User: What is the target, and where does the binder sit on it?

Model: It is a FeoA-like domain-containing protein from Gammaproteobacteria, a family associated with ferrous iron transport. The site spans strands, loops and a helix, mixing hydrophobic side chains with acids and lysines.

User: The binder is an antibody Fv, and these are the sequences.

Target: MIKHNTSTKAFPLVMASKGEWVEIVGVTGGQVWENELVELGLIDGKKIQICHNYRASGMVVIHKGTRVALGKMLVHKVMVVPVLN

Starting design: VH: QVQLVESGGGVVKPGGSLRVSCVVSGFTFSKYNMHWVRQAPGKGLEWVSSIDDDGSDTNYAESVKGRFTISRDNAKNSLYLQMNSLRAEDTAVYYCARFPWIVGGSGVFAPWGQGTLVTVSS VL: QAVVTQPPSVSGAPGQRVIISCTGSGSNTDLFIFVHWYQQLPGTAPKLLIYGNSNRPSGVPDRFSGSKSGTSASLAITGLQAEDEADYYCQSRGRGPRYVFGGGTKLTVL

A model of the two together, with the target as the first chain:
């Protein structure tokens, strides 16, 4: 099977598509958003699936089988890459 | 004070097995991802494996996948690495490291234990 | 497969400035977002020195500084002191996740 170069530059979580699996690679921005991500368990290395993308209004993701709502500020700051099989 | 103390290193023949352990104190172990990083004598650092806070998500370097198993026991503040089918190139000091998320970036390795030496020799 | 490259050694006299480079390549290129630096004194475990490209943890002197541009990162040490003689590692990550260290740079203080 083709191992095409789908290796893409890391991008903000808000750019991820419904149904897409992504891996969290880091966060840009201030301490407040990082603390919120830590409390949600959404830290470096976690793989999550996009459930709903409301764009500027935020996002719902699936993390360890649980739906987690993310506000619009967080989804712009979380950097991700697509998960490849 | 935060402490990470590795143990269980020793000499083992190729093909053998060994389990190294890391006992921690001074922080809430169950809140942190943990990693093993190794260093062959006179060589650089090589990441080996990671495990998340509840133990459900494990990752391995390609060089050890299928041979090594990372695990944790949060009730005992202990991290483990079971090493099977050991090879000469697995000879290294094995460090456990805490993996906090630090402001303005990603996860980092801080602090590290002092390591335990594993020697694979015929 | 991600690769991070460092020069094997650098040297400087006391009081001088040295720069240690760190270059991401291979599959690591687009994940070279956050670079961390570790100091390993002889016979000891590594210690976090710089995180998130340029931030110093508490207790690290301000003569240590980090920077990053594109796929290249640098650790600068000014006012070089004998105690700075150590191995220095940059670290980034690849997908999977994977965590990738440079090969290390031995700093010799002349």
């Amino acid at each position: 099977m083709i191992k095409h170069n789908t290796s893409t530059k890391a991008f903000p979580l808000v750019m991820a598509s419904k149904g897409e699996w992504v891996e969290i690679v880091g966060v840009t921005g201030g301490q407040v958003w990082e603390n919120e991500l830590v409390e949600l368990g959404l830290i470096d290395g976690k793989k999550i699936q996009i459930c709903h993308n409301y764009r500027a209004s935020g996002m719902v993701v699936i993390h360890k089988g649980t739906r987690v709502a993310l506000g619009k500020m967080l989804v712009h700051k979380v950097m991700v890459v697509p998960v490849l099989n | 004070q935060v402490q990470l103390v590795e143990s269980g290193g020793g000499v083992v023949k190729p093909g053998g097995s060994l389990r190294v352990s890391c006992v921690v104190s001074g922080f809430t172990f169950s809140k942190y991802n943990m990693h093993w990083v190794r260093q062959a004598p006179g060589k650089g650092l090589e990441w080996v494996s990671s495990i998340d806070d509840d133990g459900s998500d494990t990752n391995y370097a390609e060089s050890v996948k299928g041979r090594f198993t990372i695990s944790r026991d949060n009730a005992k503040n202990s991290l483990y690495l079971q090493m099977n089918s050991l090879r000469a190139e697995d000879t290294a000091v094995y460090y456990c490291a805490r993996f906090p998320w630090i402001v303005g970036g990603s996860g980092v390795f801080a602090p590290w234990g002092q390591g335990t030496l594993v020697t694979v020799s015929s | 497969q991600a690769v991070v490259t460092q020069p094997p050694s650098v040297s400087g006299a006391p009081g001088q400035r040295v720069i240690i480079s760190c270059t991401g390549s291979g599959s690591n290129t687009d994940l070279f977002i956050f670079v961390h630096w570790y100091q390993q004194l002889p016979g000891t475990a590594p210690k976090l020195l710089i995180y998130g490209n340029s931030n110093r943890p508490s207790g690290v002197p301000d003569r240590f500084s980090g920077s990053k541009s594109g796929t290249s990162a640098s650790l600068a040490i000014t006012g070089l002191q004998a105690e700075d003689e150590a191995d220095y590692y940059c670290q980034s990550r690849g997908r999977g996740p994977r965590y990738v260290f440079g090969g290390g740079t031995k700093l010799t203080v002349l």

How do they meet?

Model: All structures and binding outcomes here are computed predictions, not measurements. Numbering runs sequentially along each chain; binder residues are marked VH or VL, and unmarked residues are the target's.

VH Trp101 in CDR-H3 lies against Ile24, Gly26, Val27, Leu42, Ile43 and Asp44. CDR-H2 aspartates pair with Lys46 and Lys64, while VL Arg93 forms salt bridges with Glu23 and Asp44. Each step is compared with the template, the best design so far.

User: What does VH Asn59 to Asp do?

Model: It is predicted to bind about equally well, so the template stays. The CDR-H2 asparagine grazes Lys47, whereas the aspartate holds no steady contact. Salt bridges appear from VH Asp57 to Lys47 and VL Arg98 to Glu23, but the VH Ser56 hydrogen bond and some packing disappear, perhaps cancelling the gain.

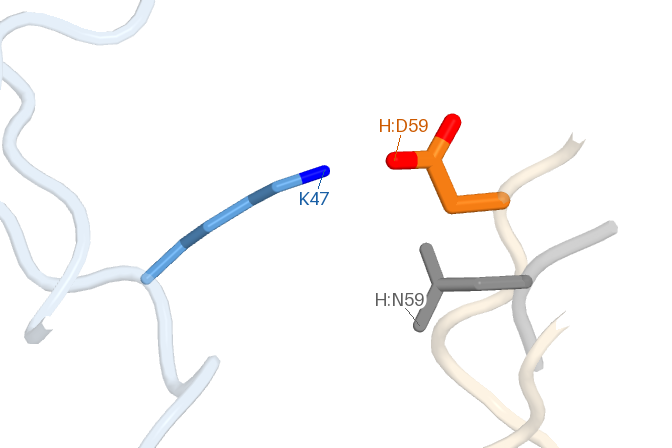
VH Asn59 to Asp near Lys47, with the old side chain gray, the new one orange and target residues blue. In every panel, a dashed line is a polar contact in that particular model; some don't hold up in repeat predictions, and the text doesn't count them.

User: And VH Ser56 to Gln?

Model: The calculation has no real preference, and serine stays. The longer glutamine gives up this CDR-H2 position's hydrogen bond to Lys64 without finding another partner, which suggests the bond is dispensable.

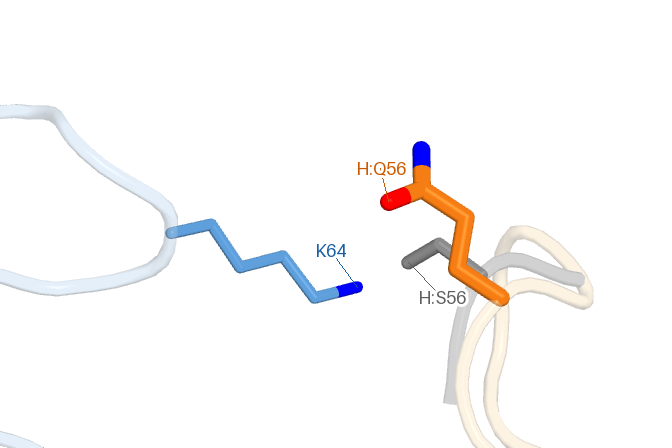
VH Ser56 to Gln, shown with Lys64.

User: What about VH Ser56 to Trp with VL Leu31 to Tyr?

Model: The pair is strongly disfavored by the calculation and is dropped. The serine bonds to Lys64, and the CDR-L1 leucine rests on Val25 and Val81. The variant cannot be placed reliably, so its contacts are unknown. Either aromatic ring might be too bulky.

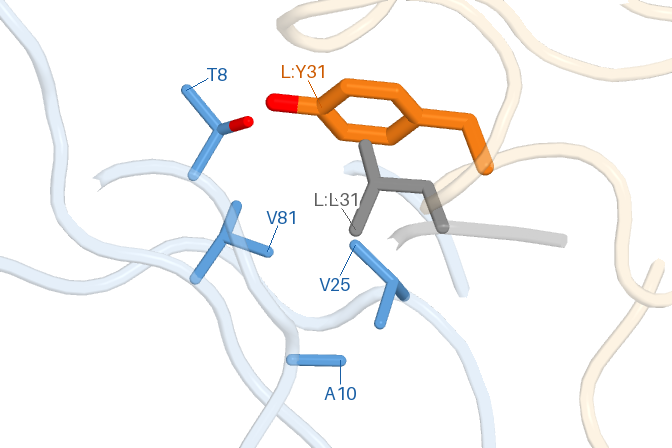
VL Leu31 to Tyr among Thr8, Ala10, Val25 and Val81.

User: How does VH Asp57 to Glu fare with VL Pro97 to Gly?

Model: It underperforms in silico, and neither substitution is kept. The glutamate brushes Lys46 as well as Gly45, which the aspartate already skims. In CDR-L3, proline's packing against Glu23 and Gly45 gives way to a glycine backbone hydrogen bond with Glu23. VL Gly96 loses its bonds to Glu23 and Lys47, and VL Arg95 switches from the Pro82 backbone to that of Thr8. That rearrangement may be costly, but the substitutions cannot be judged separately.

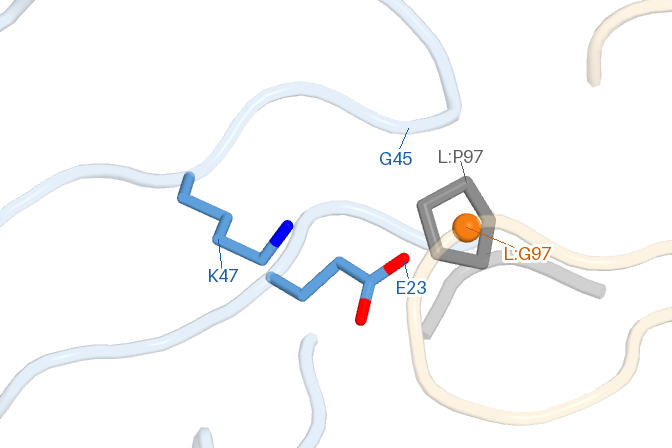
VL Pro97 to Gly beside Glu23, Gly45 and Lys47.

User: And VL Phe34 to Tyr with VL Pro97 to Gly?

Model: This design is predicted to bind far worse and is set aside. The template's CDR-L1 phenylalanine sits against Gly26, and its proline against Glu23 and Gly45. No dependable pose emerges for the variant, leaving it unclear whether the added hydroxyl, the looser loop or both are responsible.

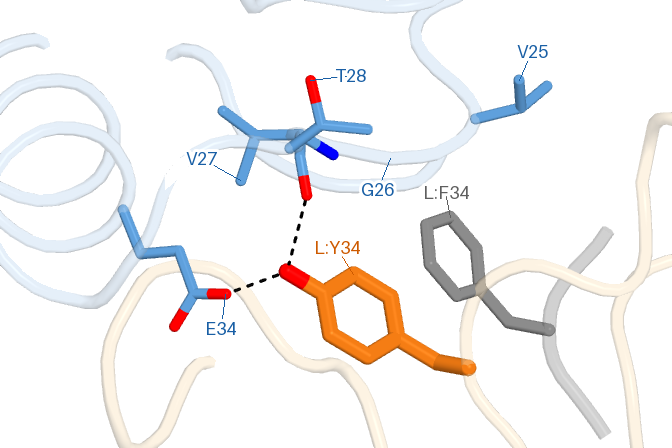
VL Phe34 to Tyr with Val25, Gly26, Val27, Thr28 and Glu34.

User: What comes of VH Asn33 to Gln with VH Ile102 to Thr?

Model: They perform on a par with the template in silico and are not adopted. In CDR-H1, asparagine only skims Ile43 and Asp44, while the longer glutamine hydrogen-bonds to the Asp44 backbone. Isoleucine and threonine alike just graze Glu34. Losing the salt bridge from VH Asp53 to Lys64 may offset the new bond.

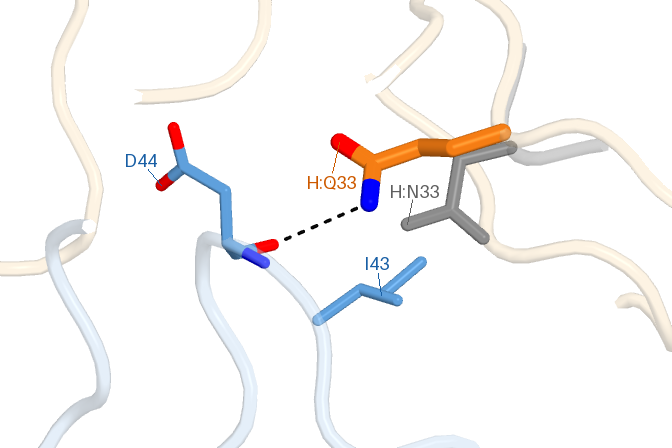
VH Asn33 to Gln next to Ile43 and Asp44.

User: What about VL Asp30 to Gly?

Model: The calculation favors it, and it becomes the template. The CDR-L1 aspartate lightly touches Thr8; glycine lies loosely along Thr8, Lys9 and Ala10. Some packing by VH Trp101, VL Ile33 and VL Arg93 is lost, so contacts do not explain the gain. Removing the charge or freeing the backbone may help the loop settle.

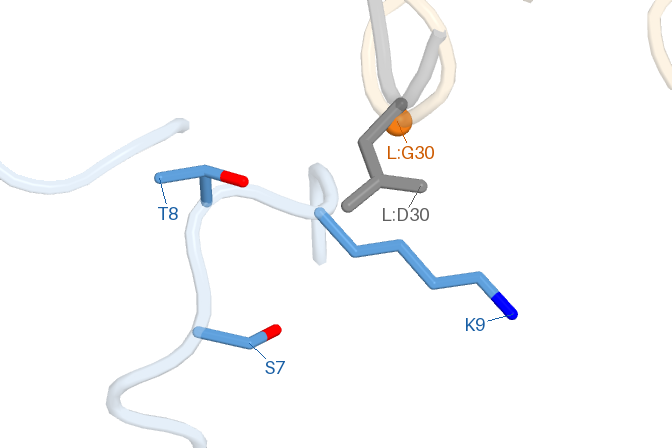
VL Asp30 to Gly near Ser7, Thr8 and Lys9.

User: How does VH Ser56 to Asp compare?

Model: Predicted binding is worse, so serine remains. In this template it only brushes Lys64, and aspartate makes no lasting contact, despite its complementary charge. Since neutral glutamine is tolerated, the trouble may be another negative charge in an already acidic loop.

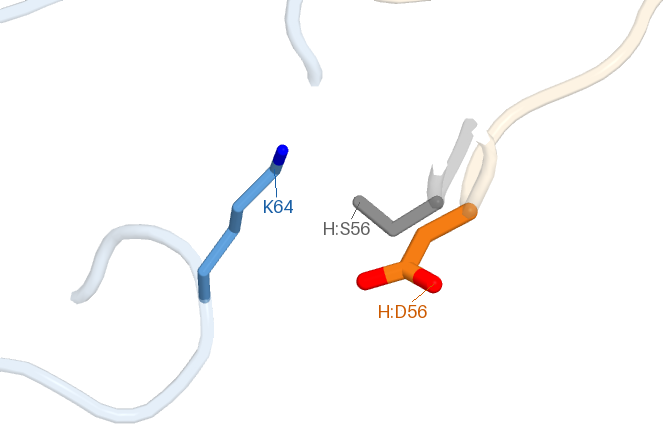
VH Ser56 to Asp, shown with Lys64.

User: And VH Ser106 to Val with VL Arg95 to Phe?

Model: Together they underperform in silico and are discarded. The CDR-H3 serine's faint contacts with Val25, Gly26 and Asp44 vanish with valine. The CDR-L3 arginine leans on Leu84 and hydrogen-bonds to the Pro82 backbone. Phenylalanine packs against Thr8, Val81 and Leu84 but cannot make that bond. The extra packing apparently fails to compensate, though either substitution could be at fault.

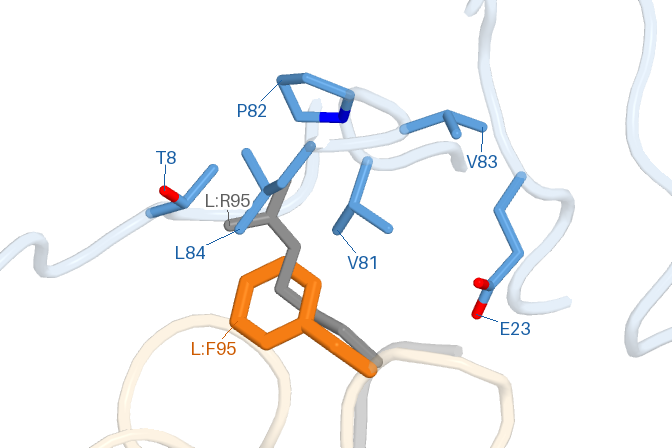
VL Arg95 to Phe with Thr8, Glu23, Val81, Pro82, Val83 and Leu84.

User: What does VH Gly105 to Ile do?

Model: The calculation disfavors it heavily, and glycine stays. This CDR-H3 glycine makes a main-chain hydrogen bond with Val27, while the variant has no trustworthy pose. A branched side chain probably obstructs that close approach or restricts the loop's shape.

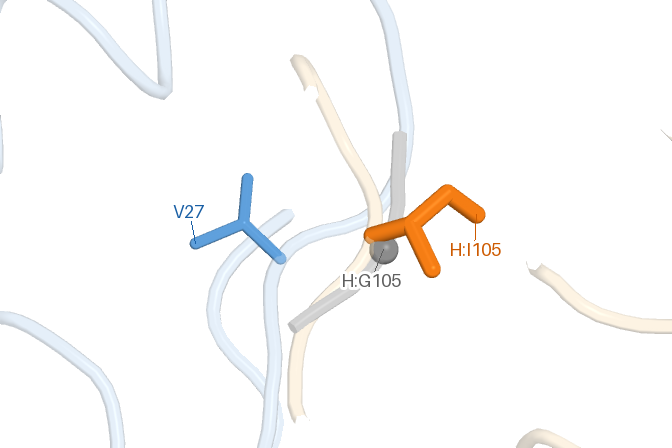
VH Gly105 to Ile beside Val27.

User: And VL Ser54 to Asn?

Model: Predicted binding is essentially unchanged, as is the template. Neither residue at this CDR-L2 position keeps contact with the target, which probably explains the indifference.

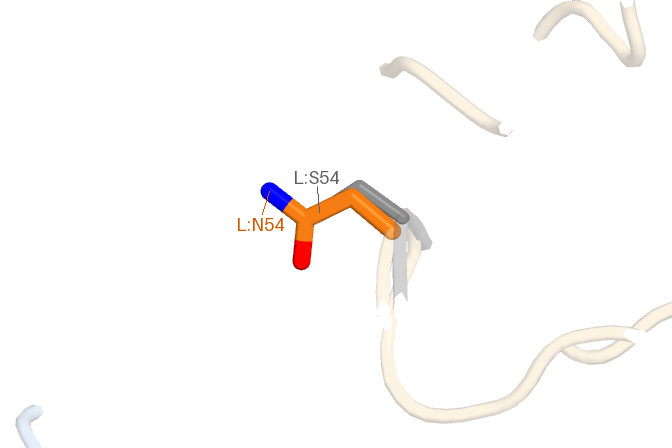
VL Ser54 to Asn, with no target residue close enough to draw.

User: What about VH Asp53 to Phe with VL Arg95 to Asn?

Model: That combination underperforms badly in silico and is not kept. The aspartate pairs with Lys64, and the arginine reaches Pro82 and Leu84. Phenylalanine cannot form a salt bridge, and asparagine is much shorter than arginine. Both could matter, but without a reliable pose any explanation is tentative.

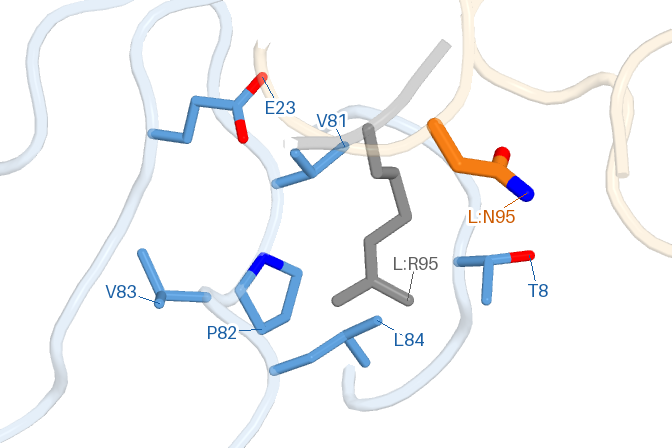
VL Arg95 to Asn, overlaid on the earlier design's pose, with Thr8, Glu23, Val81, Pro82, Val83 and Leu84.

User: How does VH Gly104 to Asp fare with VL Pro97 to Gly?

Model: It is predicted to bind far better, and both substitutions enter the template. VH Gly104 only skims Val27 and Gly29, whereas aspartate rests against Thr28 and makes main-chain hydrogen bonds with Gly29 and Gly30. VL Gly97 again trades proline's packing for a backbone bond to Glu23. Elsewhere, VH Arg98 gains a salt bridge with Glu34, VH Tyr32 meets Val38, and VH Trp101 regains Ile24.

CDR-H3 seems to settle more fully onto the target. Neither substitution is tested alone, however, and the VL glycine also appears in disfavored pairs, so the credit belongs to the combination.

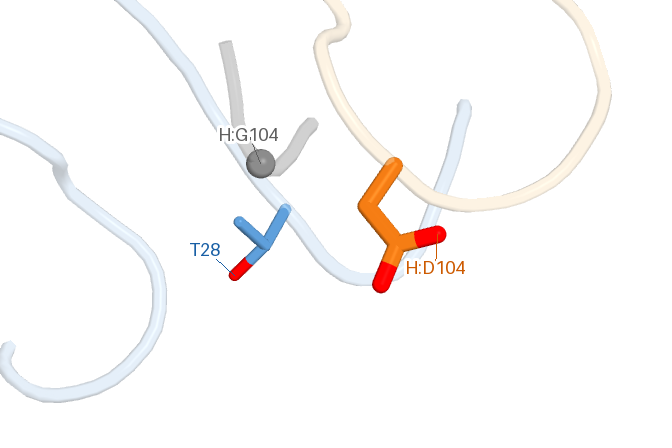
VH Gly104 to Asp beside Thr28, with the old binder overlaid on the new pose.

User: What happens with VL Phe34 to Trp?

Model: The calculation rates them about level, so phenylalanine stays. It now packs against Ala10, Val25 and Met79. Tryptophan keeps Ala10 and Met79 and exchanges the Val25 packing for a hydrogen bond to that residue's backbone, apparently an even trade.

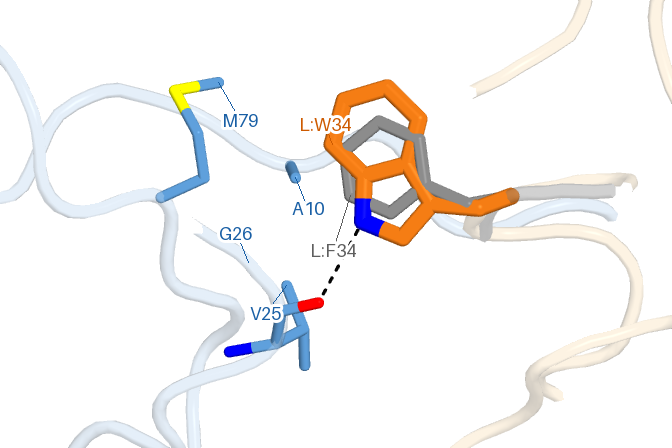
VL Phe34 to Trp among Ala10, Val25, Gly26 and Met79.

User: And VH Ile102 to Phe?

Model: It is disfavored by the calculation, and isoleucine is retained. Both side chains lie against Val27, Gly30, Gln31 and Glu34. With phenylalanine, though, VH Asp104 loses its main-chain bonds to Gly29 and Gly30, bonding to the Gly29 backbone in another way. The larger ring may push the loop out of alignment.

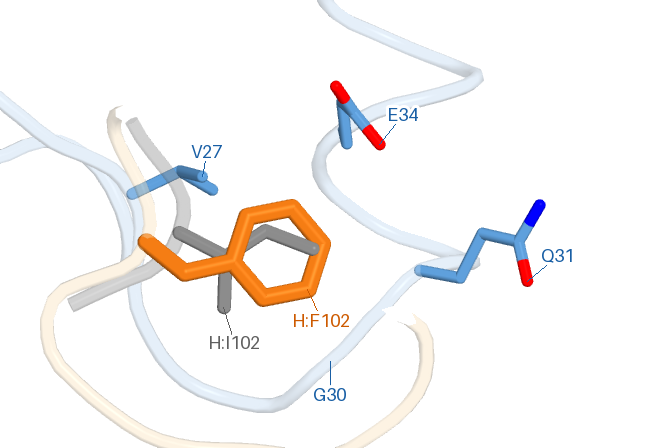
VH Ile102 to Phe with Val27, Gly30, Gln31 and Glu34.

User: What about VH Asp104 to Asn?

Model: The two are comparable in silico, and aspartate stays. Asparagine preserves the Thr28 packing and the main-chain bonds to Gly29 and Gly30. This suggests that shape and backbone geometry matter here more than charge.

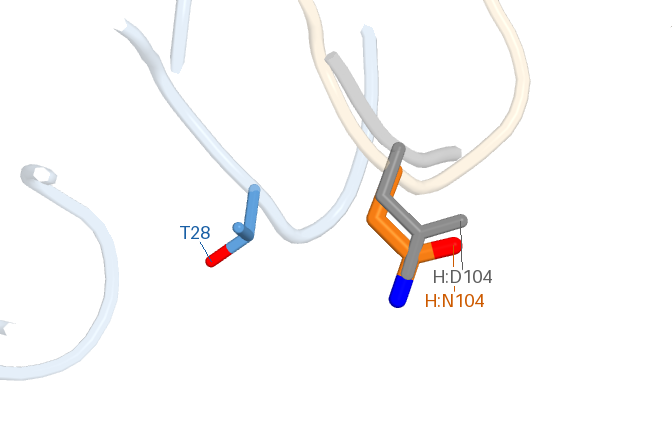
VH Asp104 to Asn beside Thr28.

User: And VH Val103 to Ile?

Model: It is predicted to bind much the same and is not carried forward. Both residues make a main-chain hydrogen bond with Val27. Isoleucine adds packing against Thr28 and Met79, but VL Phe34 loses Met79, so the contact may simply change hands.

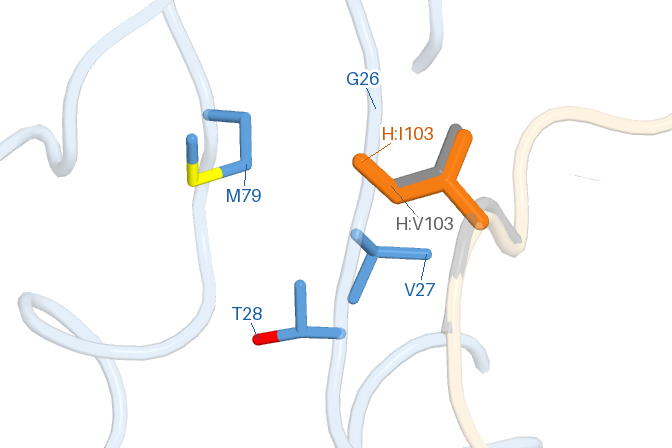
VH Val103 to Ile near Gly26, Val27, Thr28 and Met79.

User: Which design is best overall?

Model: The one carrying VL Asp30 to Gly, VH Gly104 to Asp and VL Pro97 to Gly. It is predicted to bind far better than the start, with a confidently modelled interface.

Final design: VH: QVQLVESGGGVVKPGGSLRVSCVVSGFTFSKYNMHWVRQAPGKGLEWVSSIDDDGSDTNYAESVKGRFTISRDNAKNSLYLQMNSLRAEDTAVYYCARFPWIVDGSGVFAPWGQGTLVTVSS VL: QAVVTQPPSVSGAPGQRVIISCTGSGSNTGLFIFVHWYQQLPGTAPKLLIYGNSNRPSGVPDRFSGSKSGTSASLAITGLQAEDEADYYCQSRGRGGRYVFGGGTKLTVL

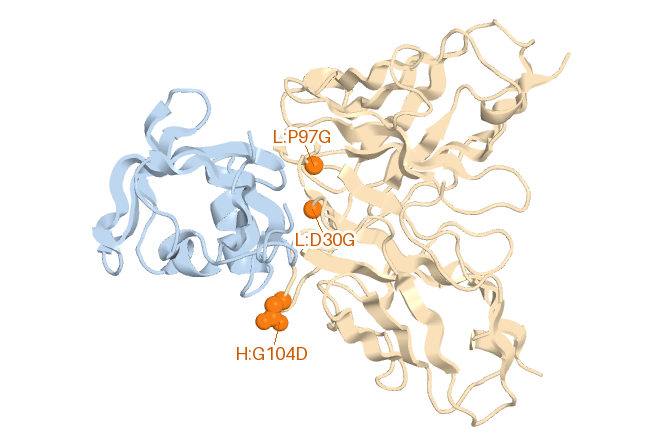
The final complex, with the target pale blue, the binder pale orange and side chains differing from the start as orange spheres.

User: What does this target want from a binder?

Model: The predictions favor a CDR-H3 that follows the target's backbone from Val27 to Gln31, hydrogen-bonding through the main chain of VH Trp101, Val103, Asp104 and Ser106. The large ring of VH Trp101 covers Ile24, Val27, Leu37 and Ile43. Beside it, they favor isoleucine over phenylalanine at VH 102, valine or isoleucine at VH 103, aspartate or asparagine at VH 104, and glycine at VH 105.

Around that core, the favored design matches charges: CDR-H2 aspartates face Lys46 and Lys64, VH Arg98 faces Glu34, and VL Arg93 faces Glu23 and Asp44. VL Arg95 reaches the Pro82 backbone, and phenylalanine or tryptophan at VL 34 covers Ala10 and Met79. Glycine is favored at VL 30, and at VL 97 only in partnership with VH Asp104.

The calculations argue against isoleucine at VH 105, phenylalanine at VH 102 and another acid at VH 56. Replacing VH Asp53 or VL Arg95, or putting tyrosine at VL 31 or 34, also looks risky, although that evidence comes only from paired substitutions.